Scientist: The target is the carrier domain of polyketide synthase ThaH from Burkholderia thailandensis.

Target sequence: GLVGGLEGEVLALWRETLKVGDIGPTDGFFDAGGDSILAVALAARIEQRFGVTFSATTLFKYACVRDIAGYIASAE

Starting minibinder: MSPAEAEAEIYRRYRRKLKRAGNRYIEEAERTIPDPEERERRVVAFLLDKNRKIYRKVARIIAARRARGEGAQ

This is the structural model for those sequences.
């Protein structure tokens, strides 16, 4: 569905930001190589790409691609 | 375990420490800072400061490990 396609878009941003290719949709951001600088950067990219309010705090609460996609879908 | 794998494990351990510290700070900030813009500013400041401190510590740990490996020549 729409959330599934959104997962793919969010996953692409994660891979670009973290510079890794082996991230699955349920992998935690920090387990996959994220840190606080990358968290701030990723949050800004998500906000710009999808037009939703999304901050570093939001990333800590919705810490995997699937959860982020659900957040974005509910905010639209 | 290779030296590269050992270094990667050190980074993973400290990223988990960052995550836990960030979660604790956010929970406290949500209880104590009612203004959402001020709260987010404080969260970002905390996270970036913690990130700097952790990477300085990891850099020292990794340098010490490499010196021991180089000292074995």
């Amino acid at each position: 569905g729409l959330v599934g396609g959104l997962e793919g878009e969010v996953l692409a941003l994660w891979r670009e930001t973290l510079k890794v290719g082996d991230i699955g949709p349920t992998d935690g951001f920090f387990d996959a190589g994220g840190d606080s600088i990358l968290a701030v950067a990723l949050a800004a990219r998500i906000e710009q790409r999808f037009g939703v309010t999304f901050s570093a705090t939001t990333l800590f609460k919705y810490a995997c691609v699937r959860d982020i996609a659900g957040y974005i879908a509910s905010a639209e | 375990m290779s030296p590269a794998e050992a270094e990667a494990e050190i980074y993973r351990r400290y990223r988990r420490k960052l995550k836990r510290a960030g979660n604790r700070y956010i929970e406290e900030a949500e209880r104590t800072i009612p203004d959402p813009e001020e709260r987010e500013r404080r969260v970002v400041a905390f996270l970036l400061d913690k990130n700097r401190k952790i990477y300085r510590k990891v850099a020292r740990i990794i340098a010490a490990r490499r010196a021991r490996g180089e000292g074995a020549q």

Every structure and binding outcome here is computed rather than measured.

Is complex formation favoured or disfavoured by the binder mutations Lys19→Gly + Glu30→Asp + Glu40→Asp?

Colleague: Lys19 rests on target Phe30, Glu30 forms a salt bridge with target Lys61, and Glu40 hydrogen-bonds to the target's Ser55, Thr57 and Ala56 backbone. Formation is predicted to be strongly disfavoured, with no reliable bound arrangement. Glycine removes a side chain and the aspartates may fall short of their partners, but these effects can't be separated.

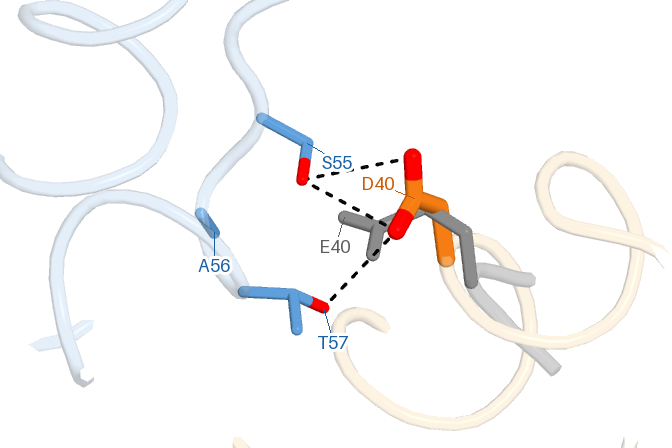
Glu40→Asp beside target Ser55, Ala56 and Thr57, with the old side chain gray, the new orange and target residues blue. Dashes in these pictures mark polar contacts in a single prediction; only those that persist from model to model count as bonds in the text.

Scientist: Would Arg15→Tyr + Leu18→Phe + Glu40→Lys tighten or loosen the grip?

Colleague: Arg15 hydrogen-bonds to the target's Phe30 backbone, Leu18 touches target Asp35 and Ser36, and Glu40 holds the target's Ser55–Thr57 stretch. They should loosen it greatly, and the model can't place the binder confidently. One possible cause is that lysine cannot accept hydrogen bonds as glutamate does.

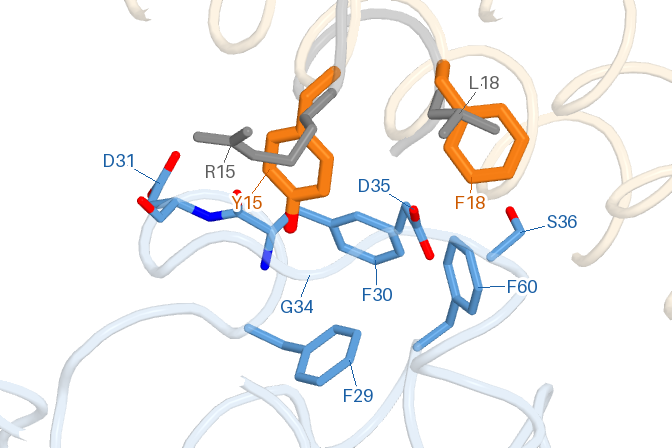
Arg15→Tyr + Leu18→Phe overlaid on the baseline pose, near target Phe30, Asp35 and Ser36.

Scientist: Does Leu47→Ile leave affinity intact?

Colleague: Leu47 lies against target Phe60, and its backbone hydrogen-bonds to target Ser36. No, predicted affinity drops sharply, with no convincing complex. Isoleucine branches closer to the backbone, which may fit poorly among these neighbours.

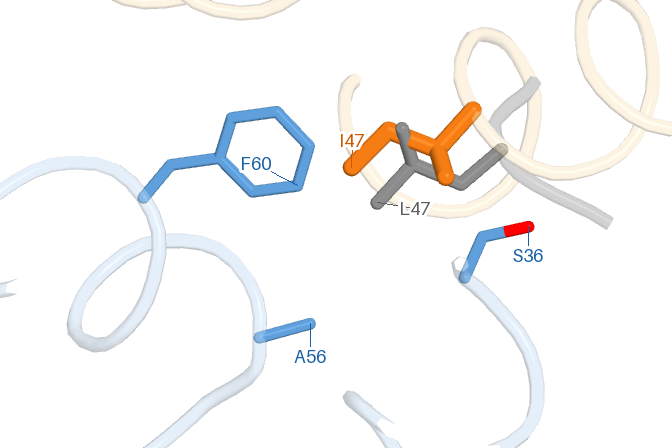
Leu47→Ile beside target Ser36, Ala56 and Phe60.

Scientist: Will Leu48→Ile let the binder engage more strongly?

Colleague: Leu48, on the second helix, touches target Ile37. Yes, more strongly by prediction, so this mutant becomes the baseline. Ile48 keeps that contact, while binder Leu47 trades its hydrogen bond to target Ser36 for packing against it. The hydrophobic fit may be snugger.

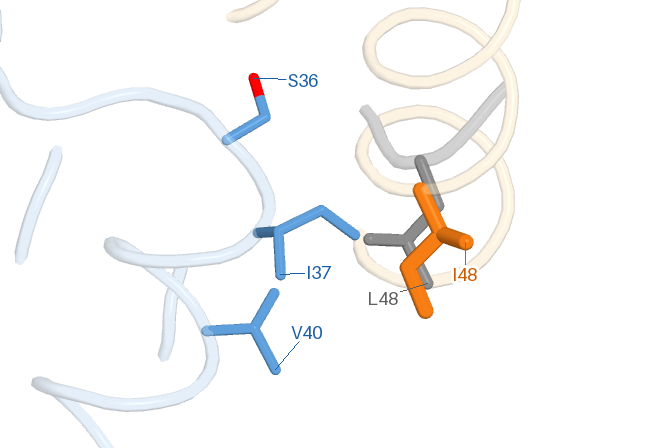
Leu48→Ile beside target Ser36, Ile37 and Val40.

Scientist: To decide what to keep, should adding Leu47→Ile make binding worse than this baseline?

Colleague: Leu47 now nestles against target Ser36 and Phe60. Yes, binding is expected to be far worse, with no dependable pose. Having Ile48 next door apparently doesn't accommodate the altered branching.

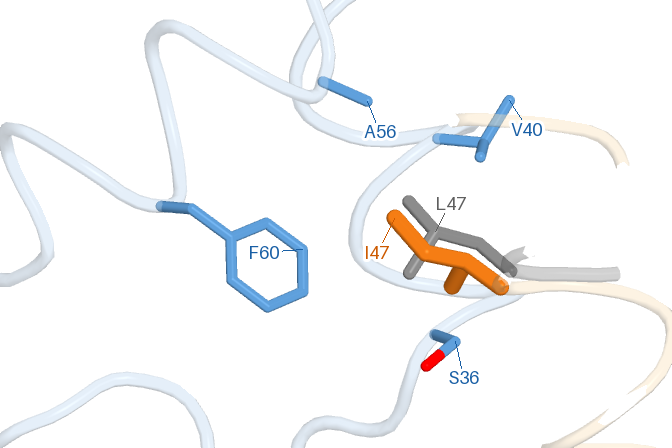
Leu47→Ile overlaid on the baseline pose, near target Ser36 and Phe60.

Scientist: Does Asn51→Gln help or hurt?

Colleague: Asn51 touches target Asp35, Ser36 and Ile37, hydrogen-bonding to that serine's backbone. The mutation hurts predicted binding. Gln51 keeps those contacts and adds a hydrogen bond to target Asp35, while binder Leu47 returns from packing to hydrogen bonding with target Ser36. The contacts don't readily explain the loss.

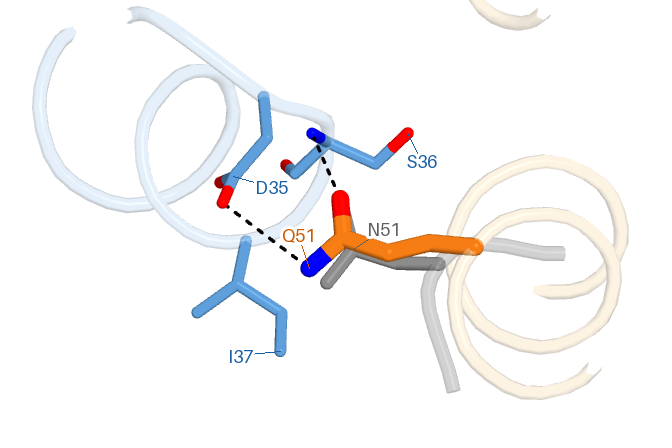
Asn51→Gln beside target Asp35, Ser36 and Ile37.

Scientist: Is complex formation favoured or disfavoured by Val58→Ala?

Colleague: Val58, on the second helix, has no lasting target contact. Disfavoured, the model says. Ala58 has none either, but binder Leu18 replaces Leu47 in packing against target Ser36, suggesting an indirect effect.

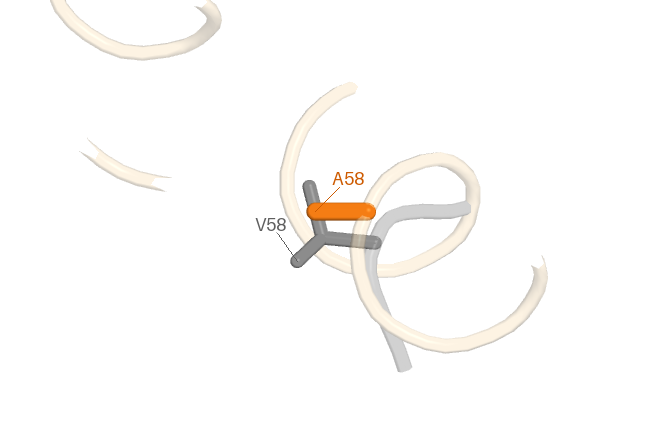
Val58→Ala, with no target residue close enough to draw.

Scientist: Would Arg16→Gly + Asn23→His + Glu40→Asp + Tyr55→His tighten or loosen the grip?

Colleague: Arg16 forms a salt bridge with target Asp31, Asn23 grazes target Phe60, Glu40 bonds to target Ser55–Thr57, and Tyr55 touches target Asp35. They should loosen it greatly, leaving no trustworthy pose. The removed charge and shortened acid are both plausible causes.

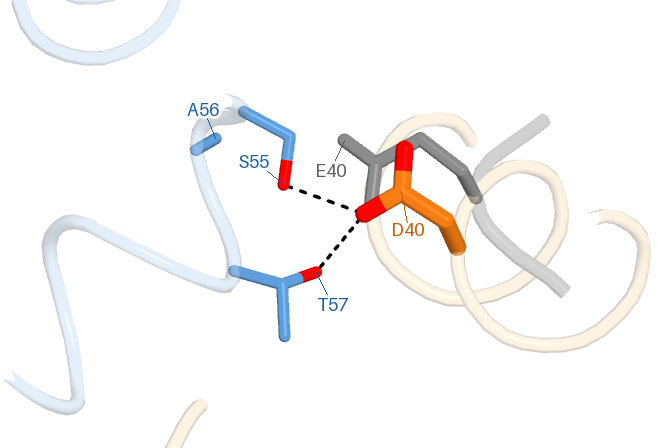
Glu40→Asp beside target Ser55, Ala56 and Thr57.

Scientist: Does Gly22→Asn + Glu40→Asp + Val43→Asp + Leu47→Tyr leave affinity intact?

Colleague: Gly22 brushes target Phe60 and Val43 brushes target Thr57; Glu40 bonds to target Ser55–Thr57, and Leu47 meets target Ser36 and Phe60. No, computed affinity plunges, and the binder's placement is uncertain. Crowding, extra charge or lost reach could each contribute.

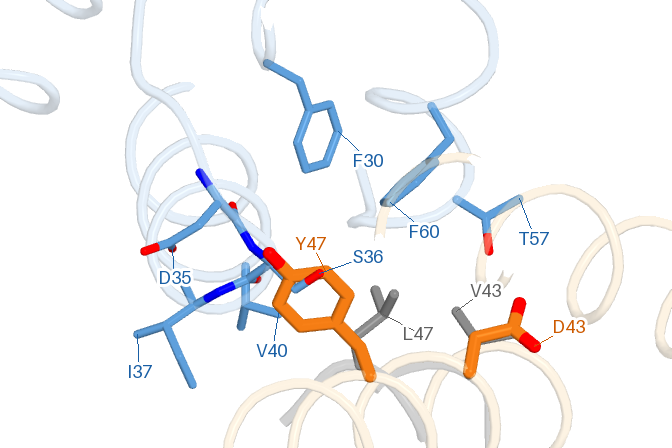
Val43→Asp + Leu47→Tyr overlaid on the baseline pose, near target Ser36, Thr57 and Phe60.

Scientist: Will Leu47→Tyr alone give stronger engagement?

Colleague: This changes only the leucine against target Ser36 and Phe60. No, predicted engagement is much weaker, without a credible complex. The hydroxyl-bearing ring is probably too bulky, and may suffice to explain the previous loss.

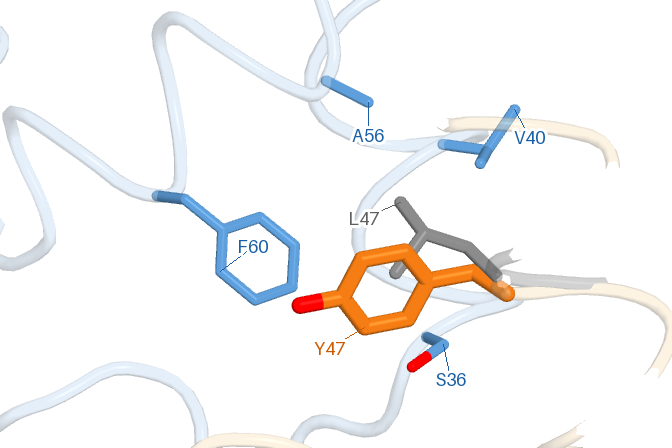
Leu47→Tyr overlaid on the baseline pose, near target Ser36 and Phe60.

Scientist: Should Lys17→Arg + Leu47→Ile + Asn51→Gln bind worse than the baseline?

Colleague: Lys17 has no regular target partner, Leu47 touches target Ser36 and Phe60, and Asn51 covers target Asp35–Ile37. Yes, far worse by prediction, with no settled pose. Gln51 doesn't rescue Ile47 in this mutant, which still carries Ile48.

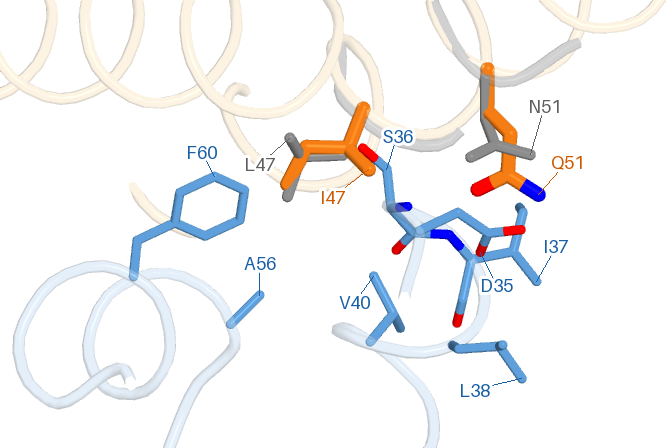
Leu47→Ile + Asn51→Gln overlaid on the baseline pose, near target Asp35, Ser36 and Phe60.

Scientist: Does Glu30→Tyr + Glu40→Tyr + Asn51→Tyr help or hurt?

Colleague: These residues make polar links to the target's Lys61, Ser55–Thr57 and Ser36 backbone, respectively. It hurts modelled binding badly, and no reliable complex emerges. Large, neutral rings probably can't reproduce those links.

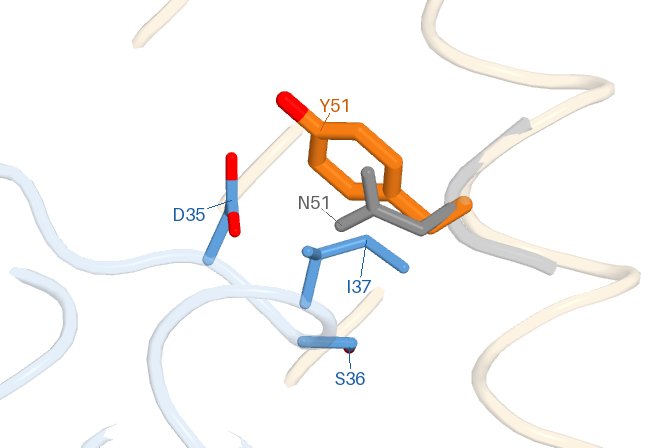
Asn51→Tyr overlaid on the baseline pose, near target Asp35, Ser36 and Ile37.

Scientist: Is complex formation favoured or disfavoured by Leu47→Ile + Ile48→Leu + Asn51→Gln + Arg56→Ala?

Colleague: Leu47 touches target Ser36 and Phe60, Ile48 touches target Ile37, and Asn51 covers target Asp35–Ile37; Arg56 makes no consistent target contact. Favoured, by prediction, and this becomes the baseline.

Ile47 keeps both contacts and adds a backbone hydrogen bond to target Ser36. The restored Leu48 reaches target Ser36 as well as Ile37, and Gln51 adds hydrogen bonds to target Asp35 and Ser36. Binder Asn23 now rests on target Phe60 and bonds to its backbone. Since Ile47 and Gln51 each lower predicted binding in earlier mutants, their fit seemingly depends on the combination. No single mutation earns the credit.

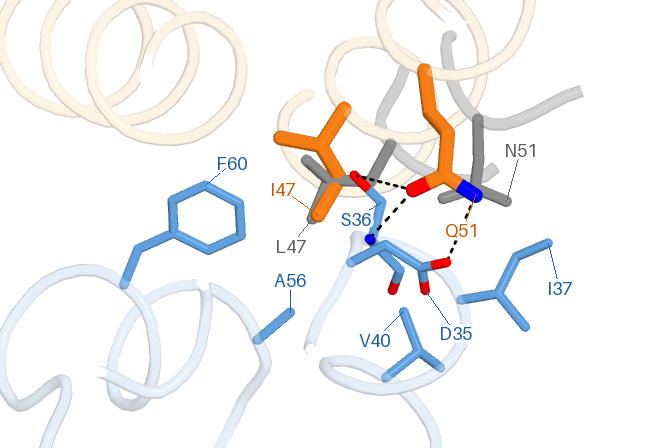
Leu47→Ile + Asn51→Gln beside target Asp35, Ser36 and Phe60.

Scientist: Would Arg15→Met + Leu18→Asn + Glu40→Pro + Gln51→Met tighten or loosen the grip?

Colleague: Arg15 bonds to target Phe30, Glu40 to target Ser55–Thr57, and Gln51 to target Asp35 and Ser36; Leu18 touches that aspartate. They should loosen it greatly, with no clear docking position. Methionine and proline are unlikely to replace those hydrogen bonds, and proline may distort the helix.

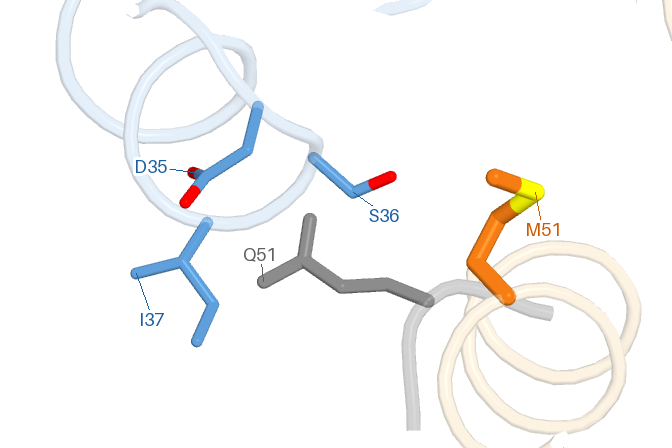
Gln51→Met overlaid on the baseline pose, near target Asp35, Ser36 and Ile37.

Scientist: Does Glu7→Asp + Asn23→Gly + Val43→Ile + Ile47→Leu leave affinity intact?

Colleague: Glu7 has no stable target contact, Asn23 holds target Phe60, Val43 skims target Thr57, and Ile47 meets target Ser36 and Phe60. No, predicted affinity falls steeply. Asp7 and Ile43 add no contacts, Gly23 only grazes target Phe60, and Leu47 keeps its bond to target Ser36 but stops packing there. Binder Arg16 also loses its salt bridge to target Asp31. These losses probably add up.

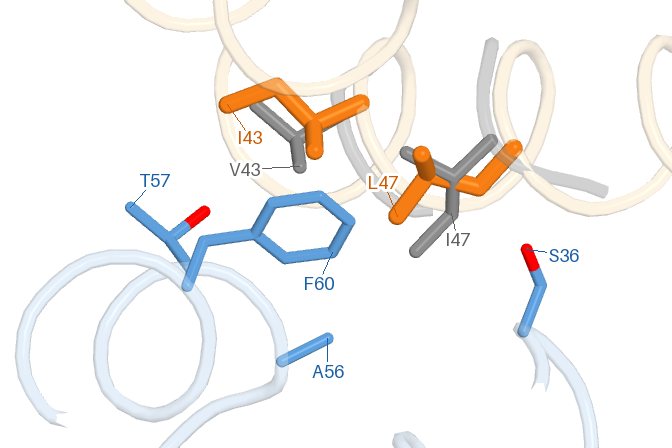
Val43→Ile + Ile47→Leu beside target Ser36, Thr57 and Phe60.

Scientist: Will Ile54→Leu + Val58→Ala + Ile61→Val let the binder engage more strongly?

Colleague: All three sit on the second helix without sustained target contact. Yes, more strongly in the model, making this the baseline. The replacements gain no contacts, so the interface offers no explanation. Internal repacking is possible, given that Val58→Ala alone is unfavourable on an earlier baseline.

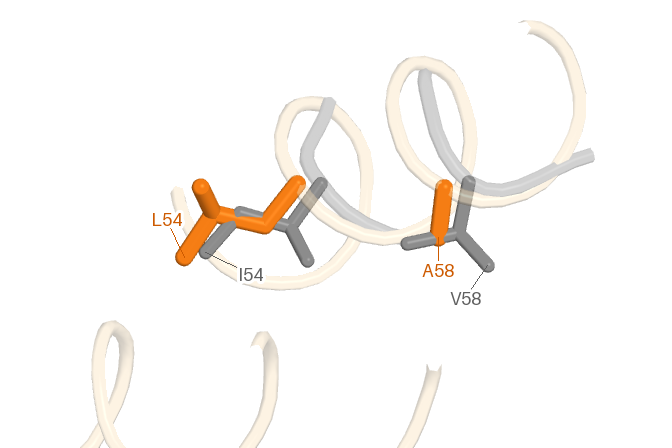
Ile54→Leu + Val58→Ala, with no target residue close enough to draw.

Scientist: Should Glu30→Tyr + Val44→Met + Ile47→Leu bind worse than that baseline?

Colleague: Glu30 pairs with target Lys61, Val44 lightly touches target Val40 and Ala56, and Ile47 meets target Ser36 and Phe60. Yes, predicted binding is far worse. Met44 settles against target Ala56, but Tyr30 loses the salt bridge and Leu47 stops packing against target Ser36. Binder Asn23 loses its hold on target Phe60, and binder Glu40 its packing against target Ser55. The added bulk may shift the helices.

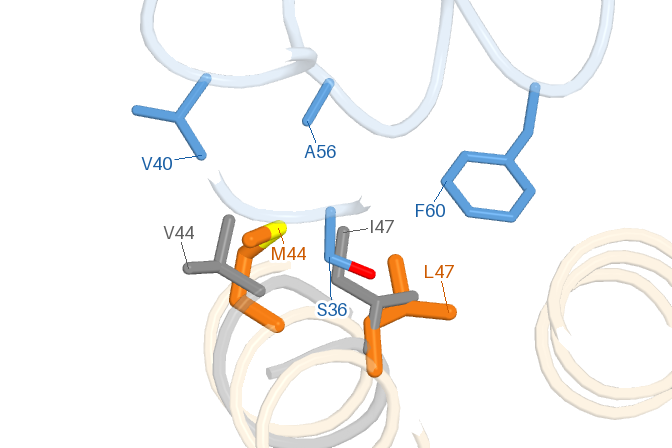
Val44→Met + Ile47→Leu beside target Ser36, Val40, Ala56 and Phe60.

Scientist: Which design is best overall?

Colleague: The one differing from the start by Leu47→Ile + Asn51→Gln + Ile54→Leu + Arg56→Ala + Val58→Ala + Ile61→Val. It is predicted to bind far better than the original.

Final sequence: MSPAEAEAEIYRRYRRKLKRAGNRYIEEAERTIPDPEERERRVVAFILDKQRKLYAKAARVIAARRARGEGAQ

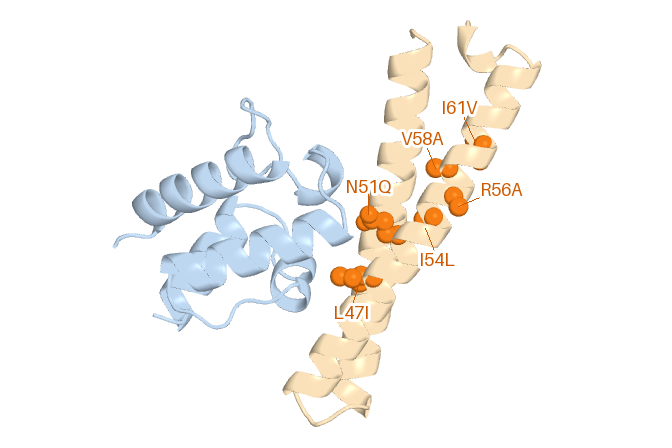
The final complex, with the target pale blue, the binder pale orange and side chains differing from the start as orange spheres.

Scientist: What does this target want from a binder?

Colleague: The predictions favour aliphatic packing flanked by polar links. Binder Ile26 and Ile47 cover target Phe60, Leu48 meets target Ile37, and Leu18 touches target Asp35. Binder Arg16 and Glu30 complement the charges of target Asp31 and Lys61. Hydrogen bonds run from binder Arg15 and Asn23 to the target's Phe30 and Phe60 backbones, from Glu40 to target Ser55–Thr57, from Gln51 to target Ser36, and from Tyr55 to target Asp35.

They favour keeping glutamate at binder positions 30 and 40, though neither is mutated alone. They disfavour tyrosine at binder position 47, and Ile47 or Gln51 introduced singly. Those two are favoured only in designs carrying both alongside Leu48 and Ala56, so these positions are best judged together.